# Substitutions in a minibinder against a rubrerythrin domain

The target was a rubrerythrin diiron-binding domain-containing protein from a Cloacimonadota bacterium, possibly just one domain of it. The site lay near its C-terminus, where a helix bearing aromatic and charged side chains leads into a partly helical, partly looped tail.

Target sequence: MSKISPAVVEAIKIAIQMEKDGRRFYEECVKKTENQLGKKMFESLARDEIGHLHTFQKMFDTLIGTEQWKELAQGSPNVGKVPIFEGRTNKKVEVNQSDIDALRIGMESERKGIELYKKAAGEVKDPMAKKIFTKIIEEEEYHYDLLKAQFDYLTKSGFWFDVAEFRMDAKY

Starting binder, 78 residues in three helices: GEEEKRRAQAYLRALAREVIRWVRENAPGASSEEEILRAMYDAPAYSVFEAFVKIYARKLGEEVVEEVVREFLEELFR

A model of the two together, with the target as the first chain:
């Protein structure tokens, strides 16, 4: 009995690339943002993306390790070779002209990721894969809420809010 | 845990206090419900308060935030 369809395998590959792009984006925001509270926020978001990437990579490796999926994975064992991301240059990720632009780009990137993961979660039949997508969707919604709160606070007050202090579930 | 719930409530109360302070300072003549709400929505800390009410309710339970939201509204319209 097949545990996972080819469509789910492709969704996981796409998710891995999106998490890599998100991590890179937030790491660049850390470098470019001068305010320490902003750096703390972007560092925590980058750290979360690393965790998501690890989760998706582990899921992909598990699928490749089954005999049923070795044949389907032959053509694309390297997640960095997924063609549908070739048109996604780093223009949006690397365009960081101001702190407000960085927050806006982050919000849009999180929103797009949520849409993709919700579609993938709706298409998977494997309960474990669905649970993983659902969990990551909740974390991406959390990221969107944090970015939006900071965007609103910065644009209305001119000051950064200490998001890392209020996060509470950050252990690092 | 109970410690996280207490910290969440403390953070929300601090944000609520800042919103109320802002409303009192920037809309001192507001007396109608509509005037007060308009000022609340303009307060920079309100968006943060709203976000963390949602976040803490999701992660820790709605009961964690219900008392603080009630206290906030009572004080805002006092």
């Amino acid at each position: 009995m097949s545990k996972i369809s080819p469509a789910v395998v492709e969704a996981i590959k796409i998710a891995i690339q999106m998490e890599k792009d998100g991590r890179r984006f937030y790491e660049e925001c850390v470098k470019k943002t001068e305010n320490q509270l902003g750096k703390k926020m972007f560092e925590s978001l980058a750290r979360d993306e690393i965790g998501h990437l690890h989760t998706f990579q582990k899921m992909f490796d598990t699928l490749i390790g089954t005999e049923q999926w070795k044949e389907l994975a032959q053509g694309s064992p390297n997640v960095g070779k997924v063609p549908i991301f070739e048109g996604r240059t780093n223009k949006k990720v690397e365009v960081n002209q101001s702190d407000i632009d960085a927050l806006r780009i982050g919000m849009e990137s999180e929103r797009k990721g949520i849409e993709l993961y919700k579609k993938a979660a709706g298409e998977v039949k494997d309960p474990m894969a669905k649970k993983i997508f659902t969990k990551i969707i909740e974390e991406e919604e959390y990221h969107y809420d944090l970015l939006k709160a900071q965007f609103d606070y910065l644009t209305k007050s001119g000051f950064w809010f200490d998001v890392a202090e209020f996060r509470m579930d950050a252990k690092y | 845990g109970e410690e996280e719930k207490r910290r969440a409530q403390a953070y929300l109360r601090a944000l609520a206090r800042e919103v109320i302070r802002w409303v009192r300072e920037n809309a001192p003549g507001a007396s109608s419900e509509e005037e007060i709400l308009r000022a609340m929505y303009d307060a920079p800390a309100y968006s943060v308060f709203e976000a963390f009410v949602k976040i803490y309710a999701r992660k820790l339970g709605e009961e964690v935030v219900e008392e603080v939201v009630r206290e906030f509204l009572e004080e805002l319209f006092r």

All structures were modelled, and each substitution's effect was inferred from a predicted interface score rather than measured. Below, residues numbered above 100 are the target's and the rest are the binder's.

## Y56M and K59E

In helix 3, Y56 hydrogen-bonded to the F166 backbone and packed against M168, while K59 lay against Y142. Replacing both brought a large predicted loss. No reliable binding mode emerged, though methionine's lack of a hydroxyl for that hydrogen bond is one plausible cause.

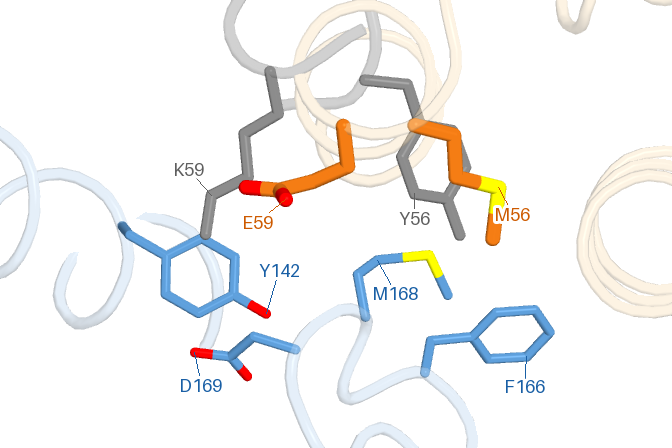
K59E and Y56M near Y142, F166, M168 and D169, with old side chains gray, new ones orange and target residues blue. Dashes in these pictures mark polar contacts in a single prediction; the description keeps to bonds found in a majority of the models.

## E18M and D42W

E18 in helix 1 had no steady target contact, and D42 in helix 2 only grazed K156. The calculation favored this mutant, which became the working design. M18 packed against Y153 and F161, and V48 gained A149, while W42 stayed peripheral. A flexible nonpolar side chain probably suited those rings better than a carboxylate, although neither substitution was tested alone.

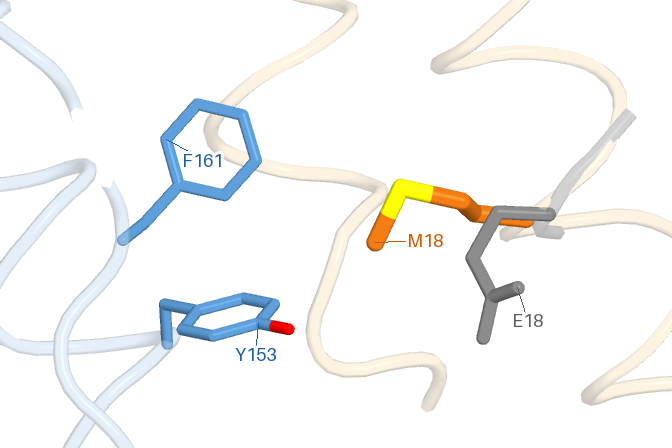
E18M beside Y153 and F161.

## Y11H and F52N

Y11 in helix 1 hydrogen-bonded to E165 and packed against E165, F166 and M168; F52 in helix 3 touched L146 and F166. The predicted effect was strongly negative. H11 kept only F166, and N52 traded its packing for a hydrogen bond to the F166 backbone, while Y56 lost its own. That bond was apparently poor compensation for the lost aromatic packing.

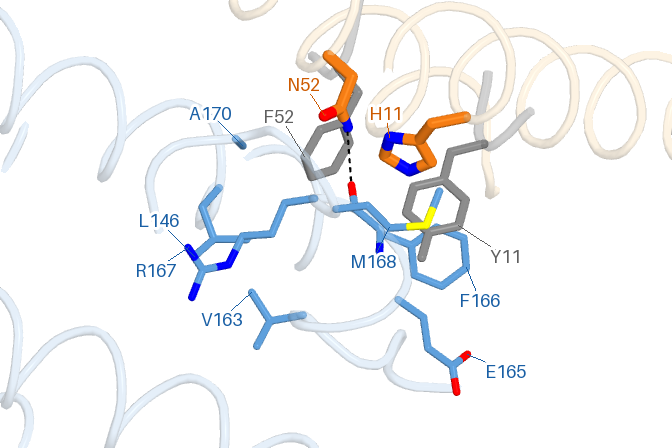
Y11H and F52N near L146, E165, F166 and M168.

## Q9R and A14R

Neither Q9 nor A14, both in helix 1, touched the target steadily. The arginines gave a predicted gain and were carried forward. R14 formed a salt bridge with E165 and packed on F166, while R9 made no steady contact. F52 gained V163, though M18 lost Y153. Arginine's reach and charge at 14 seem the likelier explanation.

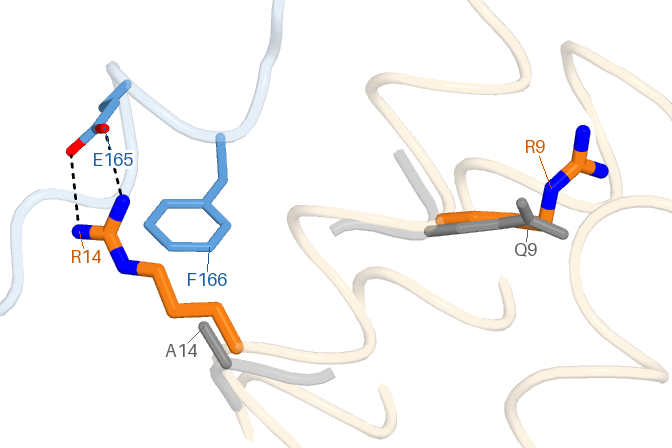
A14R and Q9R, with E165 and F166.

## A8F, S47H and L60E

A8 in helix 1 brushed M168. In helix 3, S47 packed against and hydrogen-bonded to D152, and L60 had no steady target contact. The mutant was far inferior by the score. F8 reached M168, but R7 and Y11 lost it, and H47 lay against D152 and K156 without the hydrogen bond. The larger side chains may have disrupted better contacts than they made.

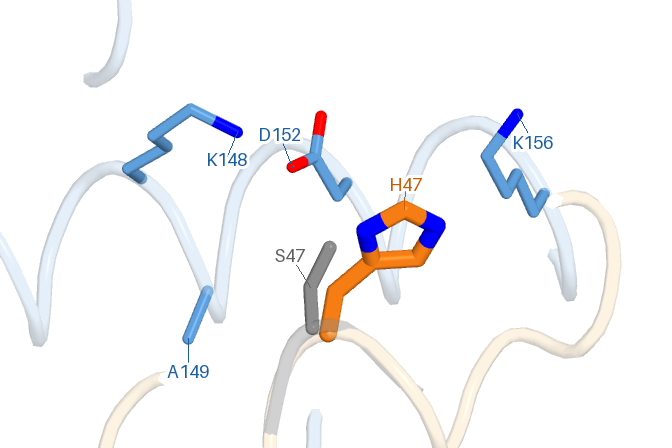
S47H near K148, A149, D152 and K156.

## R7N, P44R and K59I

R7 in helix 1 rested on M168, the loop residue P44 nestled against Y153, K156 and S157, and K59 packed on and hydrogen-bonded to Y142. These substitutions were strongly disfavored by the calculation. The binder could not be placed with confidence; conceivably, arginine was too bulky for the proline's niche and too close to the positive K156.

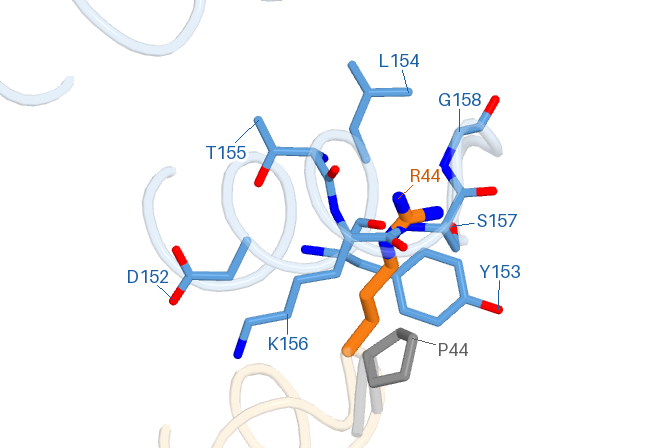
P44R laid onto the earlier design's pose, near D152, Y153, K156 and S157.

## L15E and K54R

L15 in helix 1 touched F161 and F166, and K54 in helix 3 packed against D145 and formed a salt bridge with it. A predicted loss followed. R54 preserved the bridge, but E15 kept only F166, M18 lost F161, and R14 lost F166. A carboxylate among the phenylalanines was the more likely culprit.

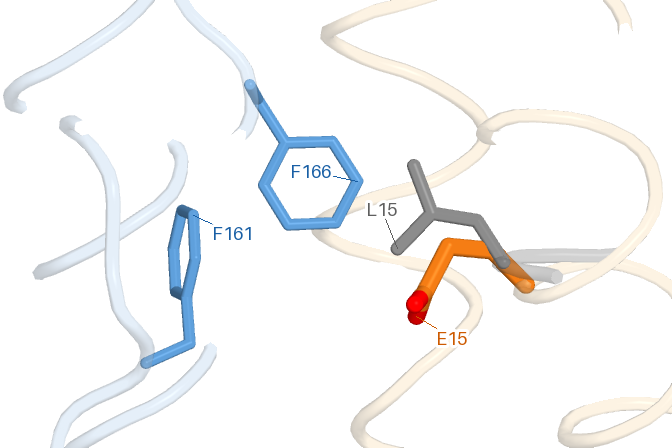
L15E beside F161 and F166.

## N26K, L37Y and I55R

N26 in helix 1 and L37 in helix 2 lacked steady target contacts, whereas I55 in helix 3 packed on Y142 and L146. The predicted effect was positive, and all three entered the working design. R55 kept Y142 and formed salt bridges with E139 and D169; K26 and Y37 stayed out of the interface. Arginine probably fitted because its stem could cover the ring while its tip reached the acids.

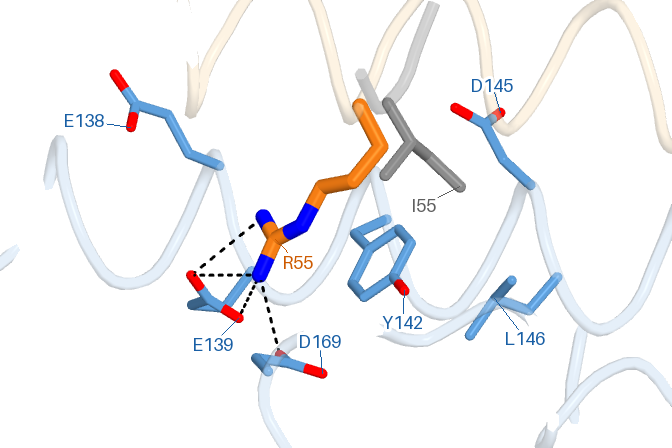
I55R among E138, E139, Y142, D145, L146 and D169.

## Y11K and F52W

Y11 hydrogen-bonded to the E165 backbone and retained its packing, and F52 now sat among Y142, L146, V163, F166 and R167. The score placed this mutant far below the working design. The binder docked differently: K11 touched only M168, while W52 met E138, E141 and Y142 and hydrogen-bonded to D145. Tryptophan may not have fitted the pocket, and lysine offered no ring.

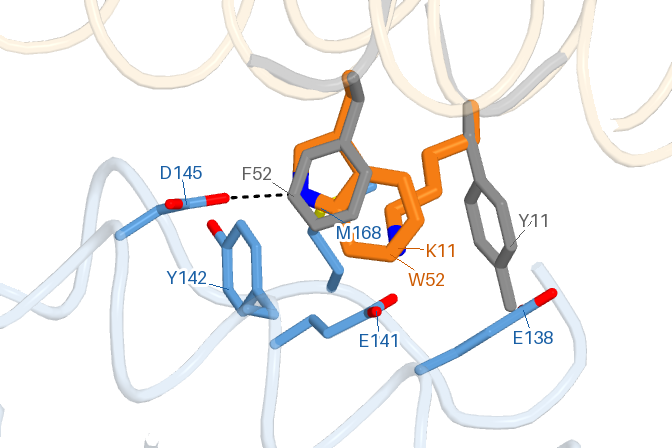
F52W and Y11K with E138, E141, Y142, D145 and M168, the old binder laid onto the new pose.

## R14K and Y41F

R14 by now only packed on F166, and Y41 in helix 2 hydrogen-bonded to K156 through its backbone. The predicted loss was large. F41 kept that bond, but the binder shifted, K14 bonded to the R167 backbone, and L15 and M18 lost F161. Arginine's flat guanidinium group may cover F166 better than lysine can.

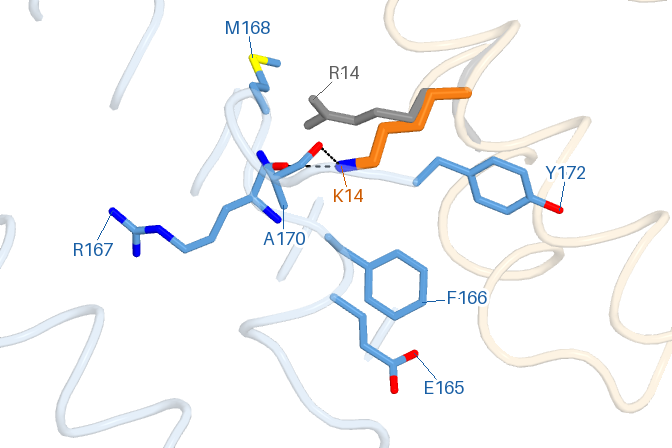
R14K near E165, F166, R167 and M168, the old binder laid onto the new pose.

## E3Y and F52K

E3 in helix 1 had no steady contact, while F52 filled its largely nonpolar pocket. The calculation heavily disfavored the pair. In a different binding mode, Y3 remained free and K52 only skimmed Y142, D145 and M168. The cost of burying a charge probably kept lysine out of the pocket.

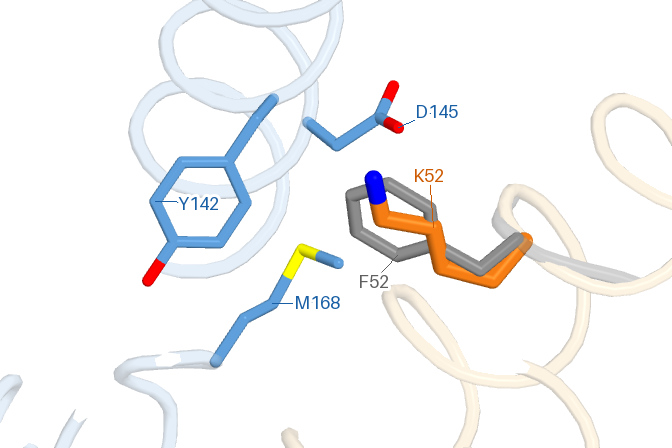
F52K near Y142, D145 and M168, the old binder laid onto the new pose.

## A43G and A51N

A43, in a loop, grazed K156, and A51 in helix 3 packed against D145. The predicted effect was markedly negative. Both replacements kept those contacts, yet the binder shifted, Y11 and R14 lost their packing on F166, and E4 approached the like-charged E138. The local contacts do not explain this, although both new residues are poorer helix formers than alanine.

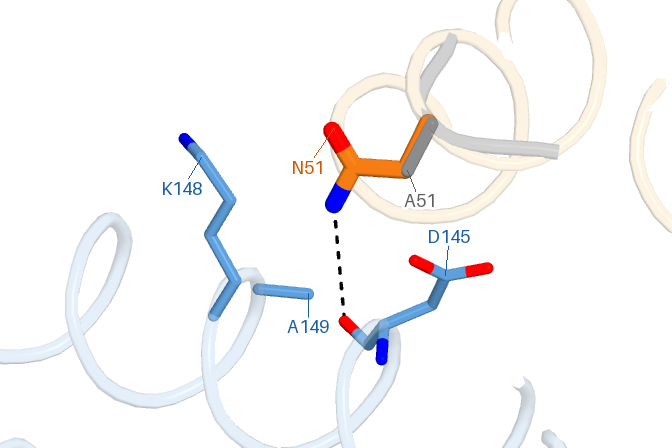
A51N near D145, K148 and A149, the old binder laid onto the new pose.

## R7K and Y41L

R7 lay on M168, and Y41 made its backbone bond to K156. This mutant proved greatly inferior by the score. L41 kept the bond, but K7 had no steady contact, and the shifted binder lost packing on F161, F166 and M168. Arginine may hold M168 better; any role for the Y41 side chain was not evident from the contacts.

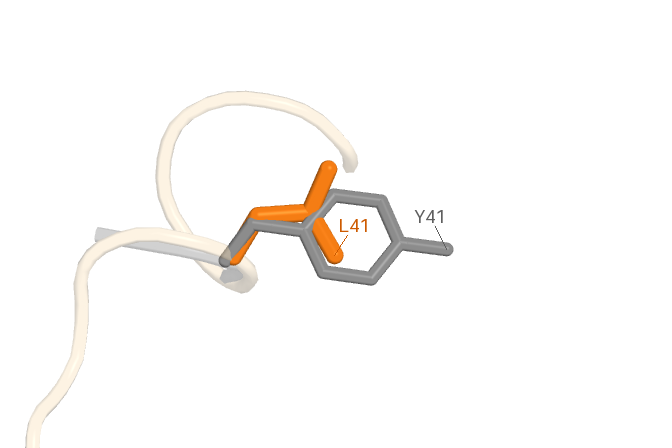
Y41L, the old binder laid onto the new pose, with no target residue close enough to draw.

## G1S and Y11F

The terminal G1 had no steady contact, whereas Y11 bonded to the E165 backbone and packed against E165, F166 and M168. A large predicted loss resulted. S1 remained free, and F11 kept F166 and M168 but lost E165 as the binder shifted. This suggests that the tyrosine hydroxyl helped position helix 1.

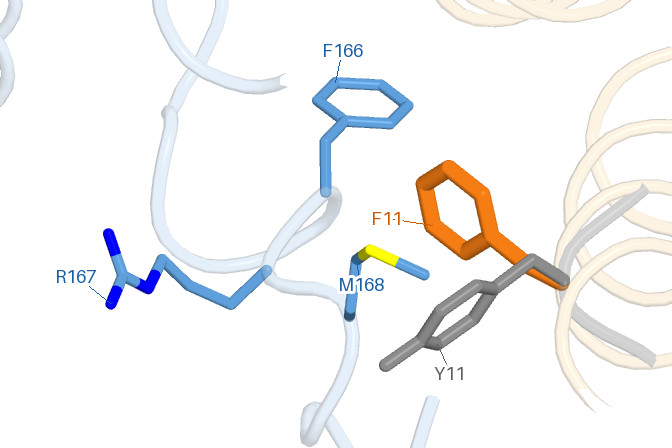
Y11F near F166, R167 and M168, the old binder laid onto the new pose.

## R7W and R55Y

R7 touched M168, and R55 bridged E139 and D169 while packing on Y142. The pair was sharply disfavored by the calculation. W7 lay against K171 instead. Y55 packed on Y142, R167 and M168 and bonded to the M168 backbone, but both salt bridges vanished. Neutral packing seemingly could not replace charge pairing, though W7 may share the blame.

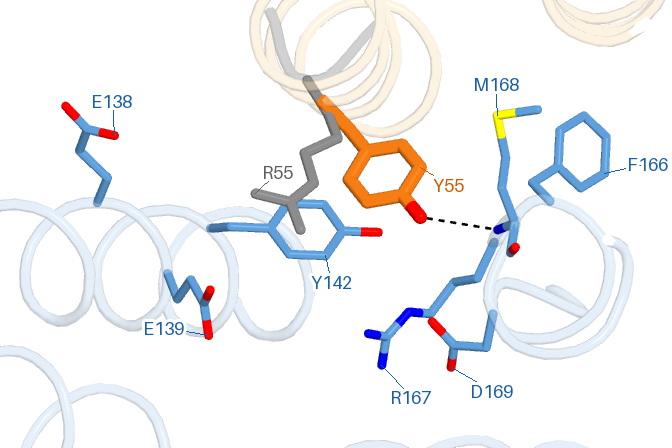
R55Y among E138, E139, Y142, R167, M168 and D169.

## E4M, R14I and F52W

In helix 1, E4 rested on M168 and R14 on F166; F52 occupied its pocket. The predicted effect of replacing all three was strongly negative. No dependable placement was found, consistent with an oversized tryptophan at 52 but not proof of it.

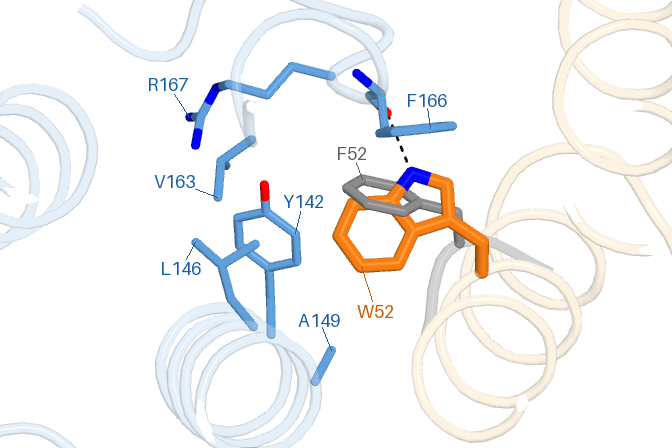
F52W near Y142, L146, A149, V163, F166 and R167.

## F52M, K54R and R58P

Along helix 3, F52 filled the pocket, K54 paired with D145, and R58 packed against and paired with E138. The calculation gave a large predicted loss. The binder shifted, leaving M52 on Y142, D145 and L146, R54 near the like-charged K148, and P58 without steady contact. Proline may have distorted the helix, and methionine may have been a weaker anchor than phenylalanine.

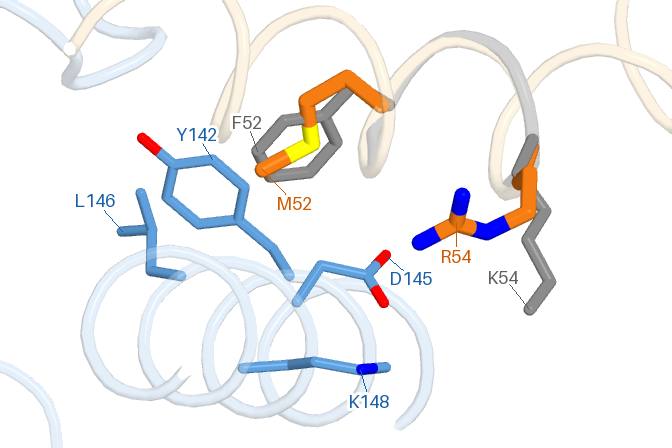
F52M and K54R near Y142, D145, L146 and K148, the old binder laid onto the new pose.

## The final design and what the target wants

The best design carried Q9R, A14R, E18M, N26K, L37Y, D42W and I55R. It was far superior to the start by the score, with a confidently predicted interface.

Final sequence: GEEEKRRARAYLRRLARMVIRWVREKAPGASSEEEIYRAMYWAPAYSVFEAFVKRYARKLGEEVVEEVVREFLEELFR

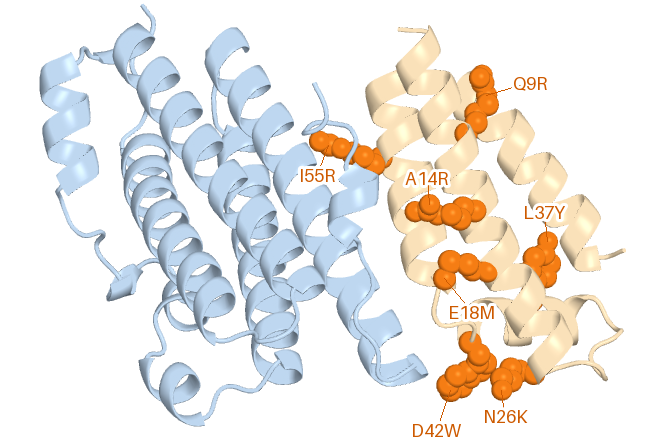
The final complex, with the target pale blue, the binder pale orange and side chains that differ from the start as orange spheres.

The predictions favor a nonpolar center built around the target's L146, Y153, F161 and F166. On the binder, that means phenylalanine at 52 and aliphatic side chains at 15, 18 and 48. Tyrosines at 11 and 56 combine packing with hydrogen bonds to the target's tail backbone, while arginines at 7 and 14 cover M168 and F166.

At the acidic rim, the predictions favor long positive side chains: K54 for D145, R55 for E139 and D169, and R58 for E138. Compact residues appear to suit 44, 47 and 51, with serine at 47 bonding to D152.

They argue against charges in the nonpolar center, any of the tested replacements for F52 or Y11, and proline within helix 3. Because every mutant combined substitutions, these preferences for individual positions remain inferences.